Minibinder design against a Nocardia YbaB/EbfC family protein

The target is a YbaB/EbfC family DNA-binding protein from Nocardia.

Target sequence: METMPMDDWERDQIRSANARLRSELDAIQADFDREMGQVGEVQRKLAAMRVHATSPNNLARVTVDSSGAVTEITIADDAFRRSTPRTLTEDLNAAIRGGAEAAAAAREQVLAPITAIVETMPDLGEIIPGAPNLRDLRVQLSERPGEPPQRSR

Starting binder sequence: LYAVIALILYKHALKIEKVKKKLQAEIKKNPKTAKDKDSIALLSLLDKLIAALMKGAEENKKKDKKEKAAKGGKKKKNNN

Co-folded model of the target and the binder:
Amino acid sequence: METMPMDDWERDQIRSANARLRSELDAIQADFDREMGQVGEVQRKLAAMRVHATSPNNLARVTVDSSGAVTEITIADDAFRRSTPRTLTEDLNAAIRGGAEAAAAAREQVLAPITAIVETMPDLGEIIPGAPNLRDLRVQLSERPGEPPQRSR
Amino acid sequence: LYAVIALILYKHALKIEKVKKKLQAEIKKNPKTAKDKDSIALLSLLDKLIAALMKGAEENKKKDKKEKAAKGGKKKKNNN
Repeated sequence: METMPMDDWERDQIRSANARLRSELDAIQADFDREMGQVGEVQRKLAAMRVHATSPNNLARVTVDSSGAVTEITIADDAFRRSTPRTLTEDLNAAIRGGAEAAAAAREQVLAPITAIVETMPDLGEIIPGAPNLRDLRVQLSERPGEPPQRSR
Repeated sequence: LYAVIALILYKHALKIEKVKKKLQAEIKKNPKTAKDKDSIALLSLLDKLIAALMKGAEENKKKDKKEKAAKGGKKKKNNN
């Protein structure tokens, strides 16, 4: 009854190999979904970022976004009583600098998962900002020569 | 972040290409694998996934380039 040219052992080998390859593909897809989810979470956190910085003399507070741009300034109720225009200005400028520093630190913290993703790509250490680096990466990925090339016209 | 997305897409396309090469090696080891319906379907799926990931990577690379061009103009205005 061995009607097939392939015996049961051979068919089981093919099925086993396919199962292993499918399992590898499933693991790749799960890792992809996880990393893309991390990117989405980072995007959301950056968009919602609000960093507050209080001036050294407590005369003012600023709020900055993820880029360090000031979105709000609050001057203390008694600031005019406790200061002059010059000293309030100095305190406010210090708060602005402090806010920018805090935003940069918070941004770095929010971006840490993406940095980790990048570090798992030893040949791809330059993912930013240049399209040329991505082009080099694309060439490496396309190292399947024999690719019929650009349709020249 | 478009650059990071493009990188993730490229990385996973490379990983899937390795799986495809393993399937092709199985076909060389046993040519009847090329006639197996599950193997044919898997090869087709791998090819489709690689193509989709590469296309997505190219699209995100273009978006990154466009975003940087816009920010370059805006940053020049805002920073100085």

Every structure and outcome here is predicted by computation, and no binding has been measured.

The first variant, Lys15Trp + Ile16Trp, underperforms the starting design in silico. Binder Lys15 forms a salt bridge with target Asp31, whereas tryptophan only rests against it. Trp16 keeps isoleucine's partners, target Leu25 and Ile28, but Leu45, Leu49 and Leu53 on the binder's third helix lose their contacts. The two large rings may hold that helix away from the target. The starting sequence remains the working design.

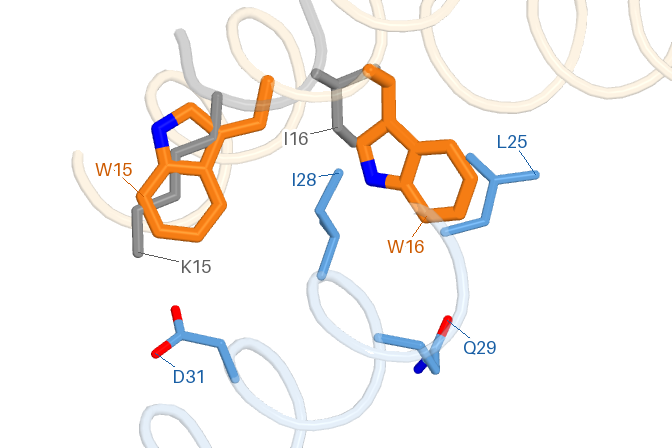
Lys15Trp + Ile16Trp near target Leu25, Ile28 and Asp31, with old side chains gray, new ones orange and target residues blue. The close-ups each come from a single predicted structure, whose polar contacts are dashed; a bond that most other predictions lack is treated as absent in the text.

With Ala3Glu + Leu46Val, predicted affinity is about the same. Glu3, in the binder's first helix, reaches target Pro132 and Leu137, where alanine has no steady partner. The shorter Val46 still meets target Leu25, so that contact seems not to need leucine's full length. Neither replacement is kept.

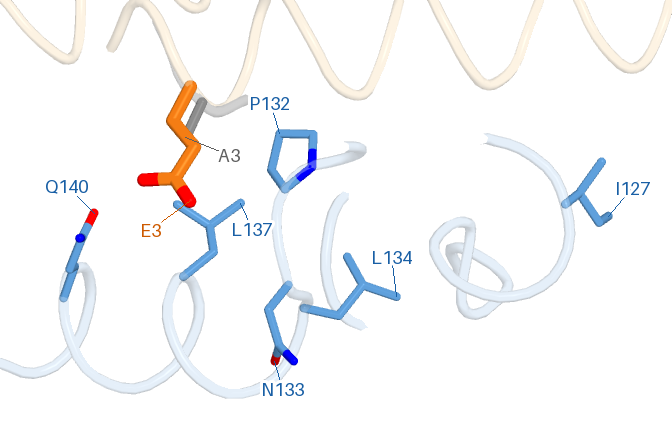
Ala3Glu with target Pro132, Leu134 and Leu137.

Computed binding goes down with Ile8Gln + Lys11Asp + Leu49Met. Binder Ile8 lies among target Phe32, Glu35, Met36 and Ile117; glutamine hydrogen-bonds to the Glu35 backbone but gives up Phe32 and Ile117. Asp11 loses lysine's salt bridge to target Glu35 and its contact with Met121. Met49 stays on target Leu25, and the binder shifts position. Putting a polar group and an acid into this largely oily region is a plausible cause.

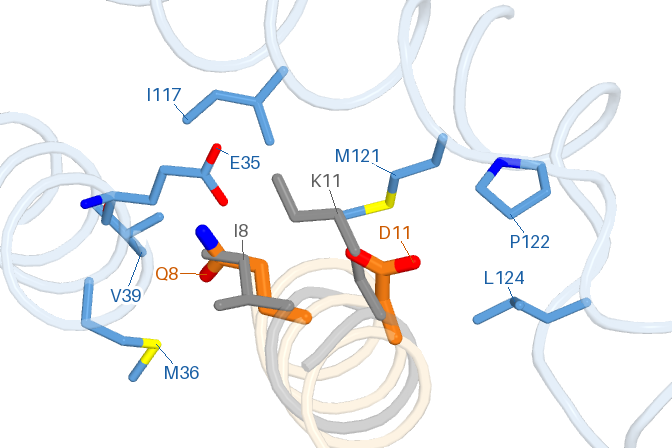
Ile8Gln + Lys11Asp among target Glu35, Met36, Ile117 and Met121.

Glu17Leu + Leu45Ile leaves computed binding essentially unchanged. Binder position 17 has no steady target contact with either side chain. On the third helix, Ile45 only grazes target Arg22 and Leu25, loosening leucine's contact with Leu25 at no evident cost. The working design stands.

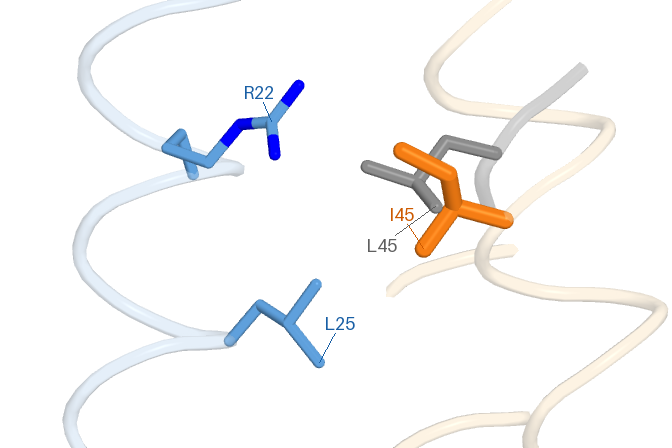
Leu45Ile beside target Arg22 and Leu25.

Lys32Arg + Lys65Ile also performs much like the working design in silico. In the binder's second helix, Arg32 retains lysine's contact with target Met6 but not its salt bridge to Glu10, which suggests that this bridge is dispensable. Binder position 65 has no steady partner before or after.

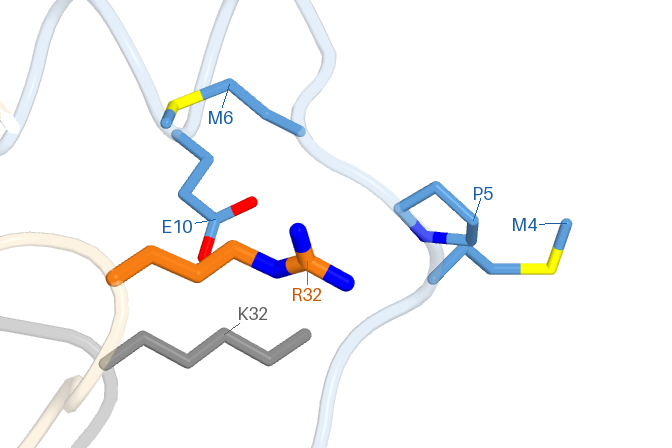
Lys32Arg near target Met6 and Glu10.

For Ala3Ser + Met54Leu, the model gives about the same likelihood of binding. Binder Ser3 gains a contact with target Leu137, while position 54 makes no lasting contact either way. As with glutamate, reaching Leu137 from position 3 brings no clear benefit, and the variant is set aside.

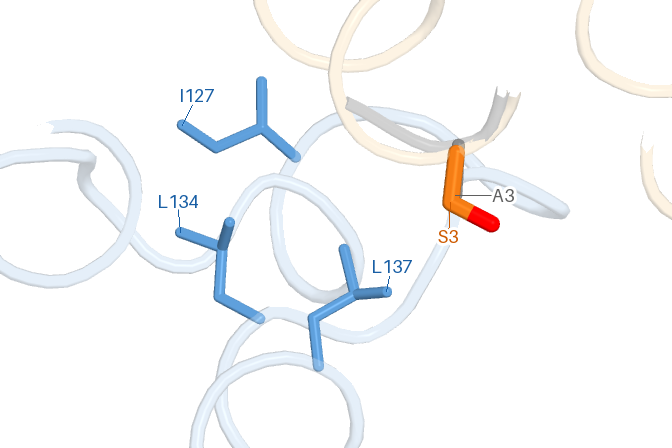
Ala3Ser with target Ile127, Leu134 and Leu137.

Predicted affinity is far lower for Tyr10Lys + Glu26Leu + Asn30Met. Binder position 10 trades a ring against target Leu137 for a charged chain against Ile128. Leu26 extends from target Ala17 to Ile14 and Asn18, while Met30, in a binder loop, touches Ile14 and loses asparagine's hydrogen bond to Glu10. The binder moves, and its Ile16 leaves target Ile28. The new oily contacts may favor a poorer placement, but no single replacement can be blamed.

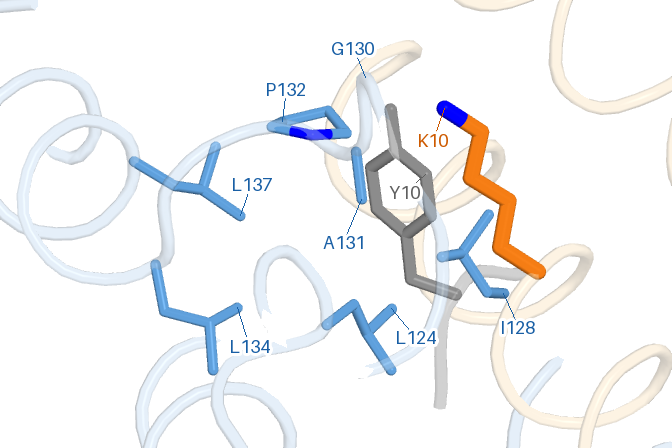
Tyr10Lys near target Ile128, Pro132 and Leu137.

Leu1Gln + Leu9Ala outperforms the working design in silico. At the binder's tip, Gln1 keeps target Gln43 but lets go of Val39, and Ala9 only brushes target Phe32, which leucine rests against. Meanwhile binder Val4 gains target Leu137, and Leu7 gains Pro132 and Leu134. Both replaced positions lose contact, so their own interactions do not explain the gain; the first helix may simply settle better. This variant becomes the working design.

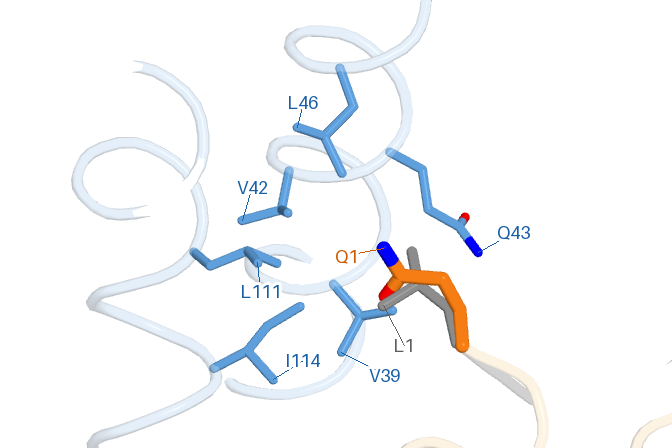
Leu1Gln near target Val39, Gln43 and Ile114.

Gln1Ile + Leu7Ala + Leu53Trp is less likely to bind, by the model. Binder Ile1 adds target Val39 and Ile114. Ala7 keeps only Met121 from leucine's patch of target Met121, Leu124, Pro132 and Leu134. Trp53 spreads from target Phe32 to Ile28 and Gln29, and binder Lys11 loses target Met121. Thinner packing around Met121 or crowding by the tryptophan could be responsible, and the variant is dropped.

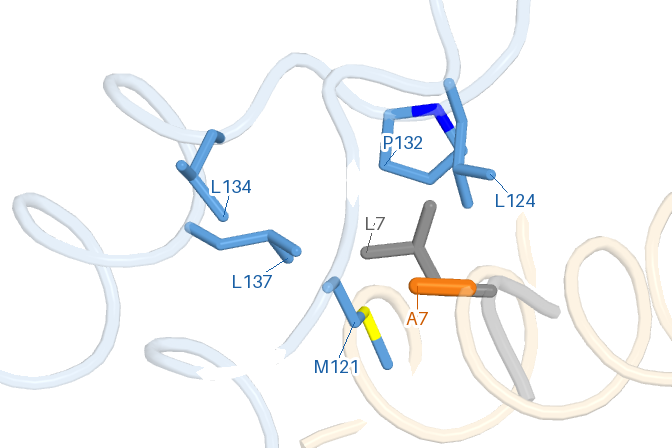
Leu7Ala facing target Met121, Leu124, Pro132 and Leu134.

Computed binding holds level with Gln1Met + Lys11Phe + His12Tyr. Binder Met1 adds target Ile114. Phe11 gives up the salt bridge to target Glu35 and lies against Met121, Pro122 and Leu124. Tyr12 stays on target Ile28 and Phe32 and hydrogen-bonds to Glu35, in place of histidine's bonds to Asp31 and the Phe32 backbone. Gains and losses may cancel, and nothing is carried forward.

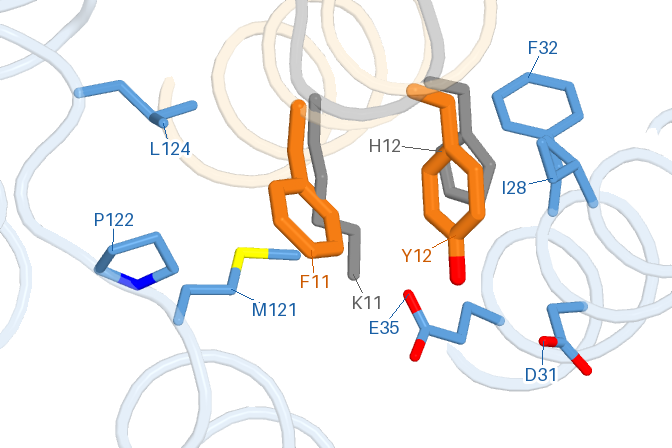
Lys11Phe + His12Tyr with target Phe32, Glu35, Met121 and Leu124.

With Gln1Met + Leu7Ala + Lys11Trp, computed binding goes up. Binder Met1 reaches target Val39 and Ile114 as well as Gln43. Trp11 exchanges the Glu35 salt bridge for a nonpolar surface formed by target Met121, Pro122 and Leu124. One helical turn away, Ala7 retains target Met121 and Pro132 but releases Leu124 and Leu134. Since Leu7Ala also appears in a weaker variant, its value may depend on its neighbor: alanine could make room for tryptophan, which takes over Leu124. All three replacements enter the working design.

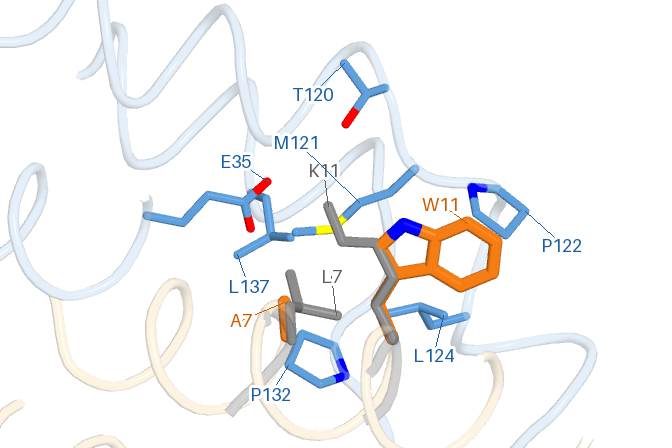
Leu7Ala + Lys11Trp with target Glu35, Met121, Pro122, Leu124 and Pro132.

Leu45Glu + Asp64Tyr makes little difference to predicted affinity. Binder Glu45 forms a salt bridge with target Arg22 while keeping leucine's contact with Leu25. Farther along the third helix, Tyr64 rests on target Gln140, which aspartate hardly reaches. The pairings are chemically reasonable, but the working design stays as it is.

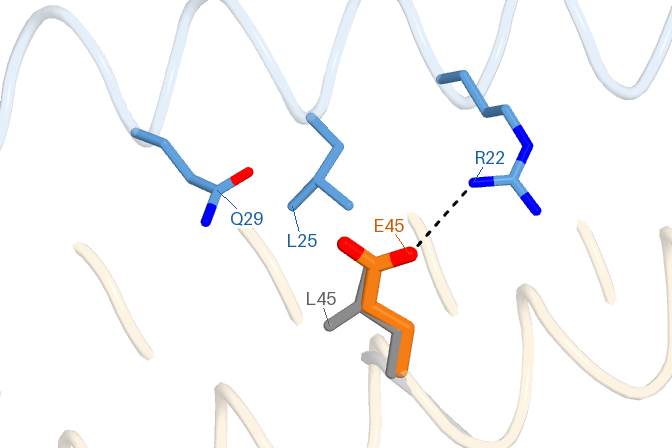
Leu45Glu near target Arg22, Leu25 and Gln29.

Glu26Asp + Asp36Glu neither gains nor loses appreciably in silico. The shorter Asp26 loses the binder's salt bridge to target Arg20 and only skims Ala17. In a binder loop, the longer Glu36 swaps a hydrogen bond to target Asn18 for salt bridges to Arg11 and Arg15. Exposed charge pairs compete with water, which may be why rearranging them matters little.

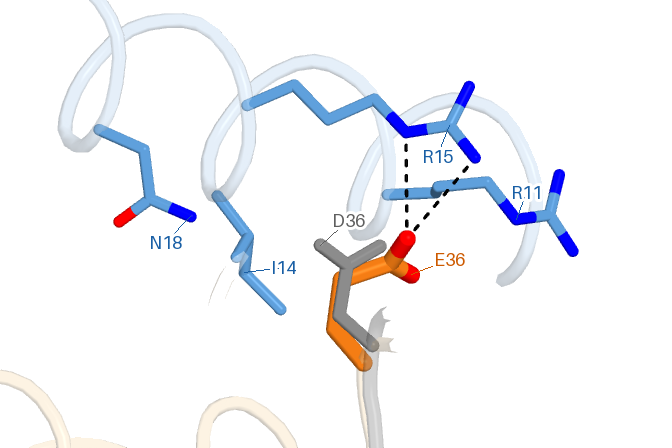
Asp36Glu among target Arg11, Ile14, Arg15 and Asn18.

Met1Arg + Leu23Met + Ser39Asn is much less likely to bind, by the model. Binder Arg1 keeps target Gln43 but loses the hydrophobic Val39 and Ile114. Met23 preserves the contact with target Leu21, and Asn39 the hydrogen bond to Asn18, yet binder Glu26 loses target Ala17 and Arg20. Glutamine at position 1 also lacks those hydrophobic contacts in an improved variant, so their loss is an incomplete explanation. Arginine's charge or the other replacements may contribute.

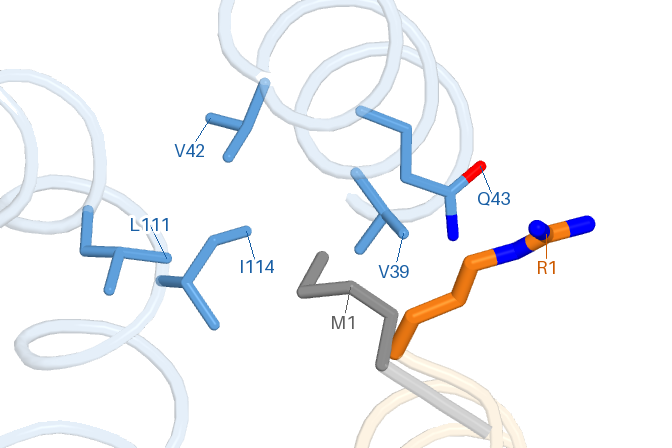
Met1Arg near target Val39, Gln43 and Ile114.

Predicted affinity barely moves with Tyr2His + Leu45Glu + Asp64Tyr. Binder position 2 has no steady partner as either residue. Glu45 again pairs with target Arg22 and touches Leu25, while Tyr64 only grazes target Asp136 and Gln140. The added salt bridge recurs without a clear return.

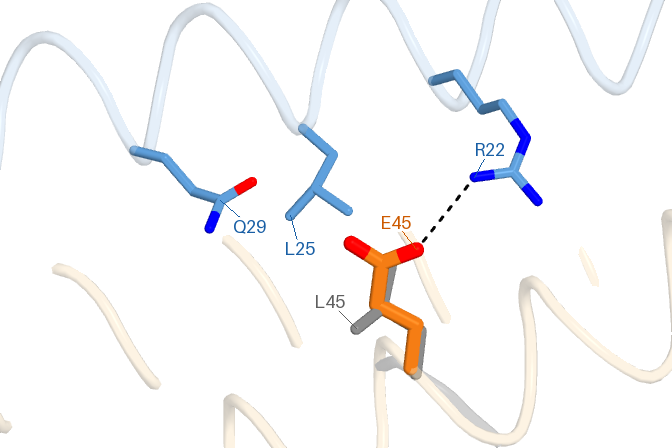
Leu45Glu with target Arg22 and Leu25.

His12Ser + Leu45Glu + Asp64Tyr matches the working design in silico, more or less. Binder His12 lies against target Ile28 and Phe32 and hydrogen-bonds to the Phe32 backbone; serine scarcely reaches either. Glu45 and Tyr64 again meet target Arg22 and Gln140. Because that pair is neutral by itself, the histidine appears replaceable despite its central location.

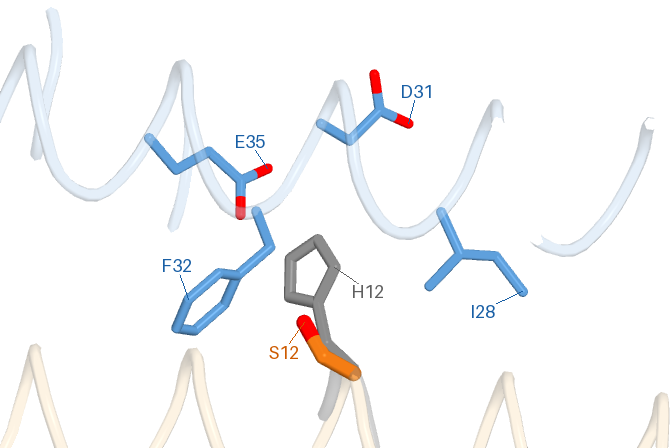
His12Ser facing target Ile28, Asp31, Phe32 and Glu35.

Computed binding goes down sharply with Asn30Val + Leu42Asn + Leu45Gly. Binder Val30 settles on target Ile14, which asparagine only brushes. Leu42 lightly touches target Asn18, Leu21, Arg22 and Leu25, whereas Asn42 retains just a trace of Arg22. Gly45 loses target Leu25 altogether. Glycine and asparagine both favor helices less than leucine does, so the third helix may be destabilized as well as stripped of nonpolar surface. The variant is discarded.

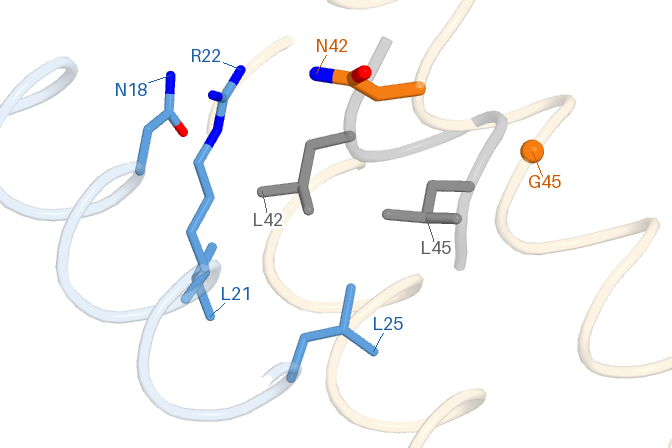
Leu42Asn + Leu45Gly opposite target Asn18, Leu21, Arg22 and Leu25.

Tyr2His + Ala9Gln gives no clear change in predicted affinity. Binder position 2 still lacks a steady partner, and Gln9 makes fuller contact with target Phe32 than alanine does. Binder His12 switches its hydrogen bond from the target's Phe32 backbone to Glu35. Position 9 apparently need not be small.

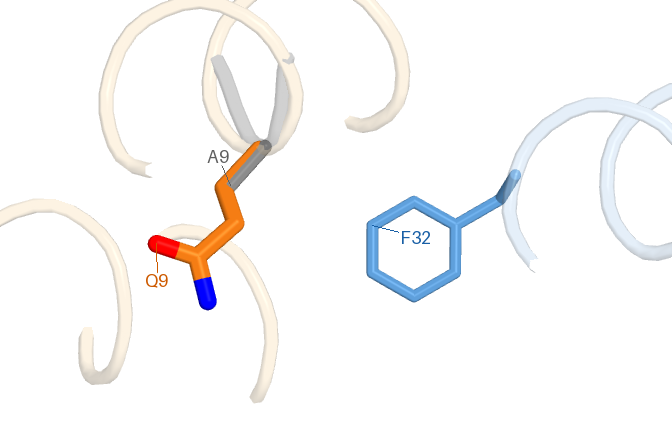
Ala9Gln beside target Phe32.

By the model, Ala9Gln + Asp64Tyr is about as likely to bind as the working design. Binder Gln9 again lies against target Phe32, Tyr64 meets target Gln140, and binder His12 makes the same switch. These added contacts bring no evident advantage, and neither replacement is kept.

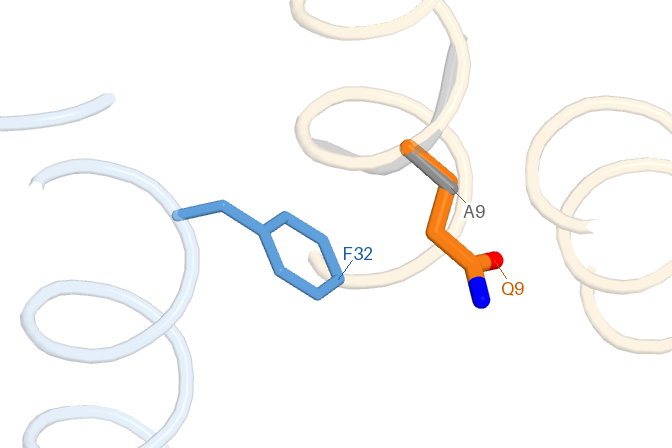
Ala9Gln with target Phe32.

The best design overall is the working design established by Gln1Met + Leu7Ala + Lys11Trp. It differs from the start by Leu1Met + Leu7Ala + Leu9Ala + Lys11Trp, has higher predicted affinity, and its interface is modelled with confidence.

Final binder sequence: MYAVIAAIAYWHALKIEKVKKKLQAEIKKNPKTAKDKDSIALLSLLDKLIAALMKGAEENKKKDKKEKAAKGGKKKKNNN

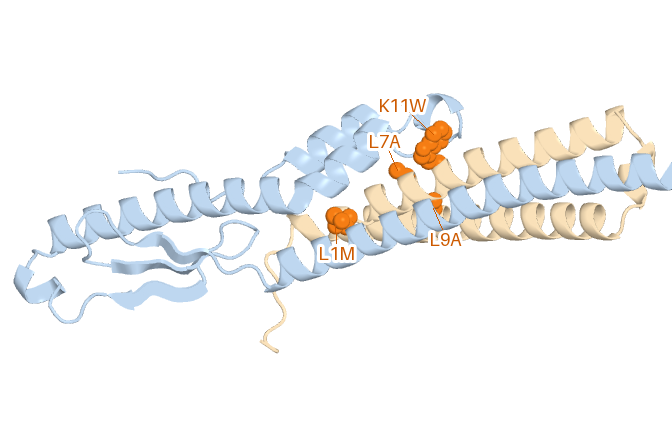
The final complex, with the target pale blue, the binder pale orange and side chains that differ from the start as orange spheres.

The predictions favor a binder whose first helix presents nonpolar side chains to two stretches of the target. Binder Met1, Val4, Ile5 and Ile8 together cover target Phe32, Met36, Val39, Ile114 and Ile117. A large aromatic at binder position 11, paired with a small residue at 7, suits target Met121, Pro122 and Leu124, although that pair is only tested alongside Met1. Binder Tyr10 and Leu14 cover the neighboring target surface around Ile128. Along the target's long helix, Leu21, Leu25, Ile28 and Phe32 are met by medium-sized aliphatic residues at binder positions 16, 19, 23, 46, 49 and 53.

There is latitude at binder positions 2, 3, 9 and 12, and position 45 accepts leucine, isoleucine or glutamate. Extra salt bridges to the target's arginines and added contact with its Gln140 bring no clear computed gain. The features to avoid are known only from combined replacements, so each is a suspect rather than an established cause: tryptophans at binder positions 15 and 16 or at 53, glutamine at 8 with aspartate at 11, arginine at 1, lysine at 10, hydrophobic replacements at 26 and 30, and asparagine at 42 with glycine at 45.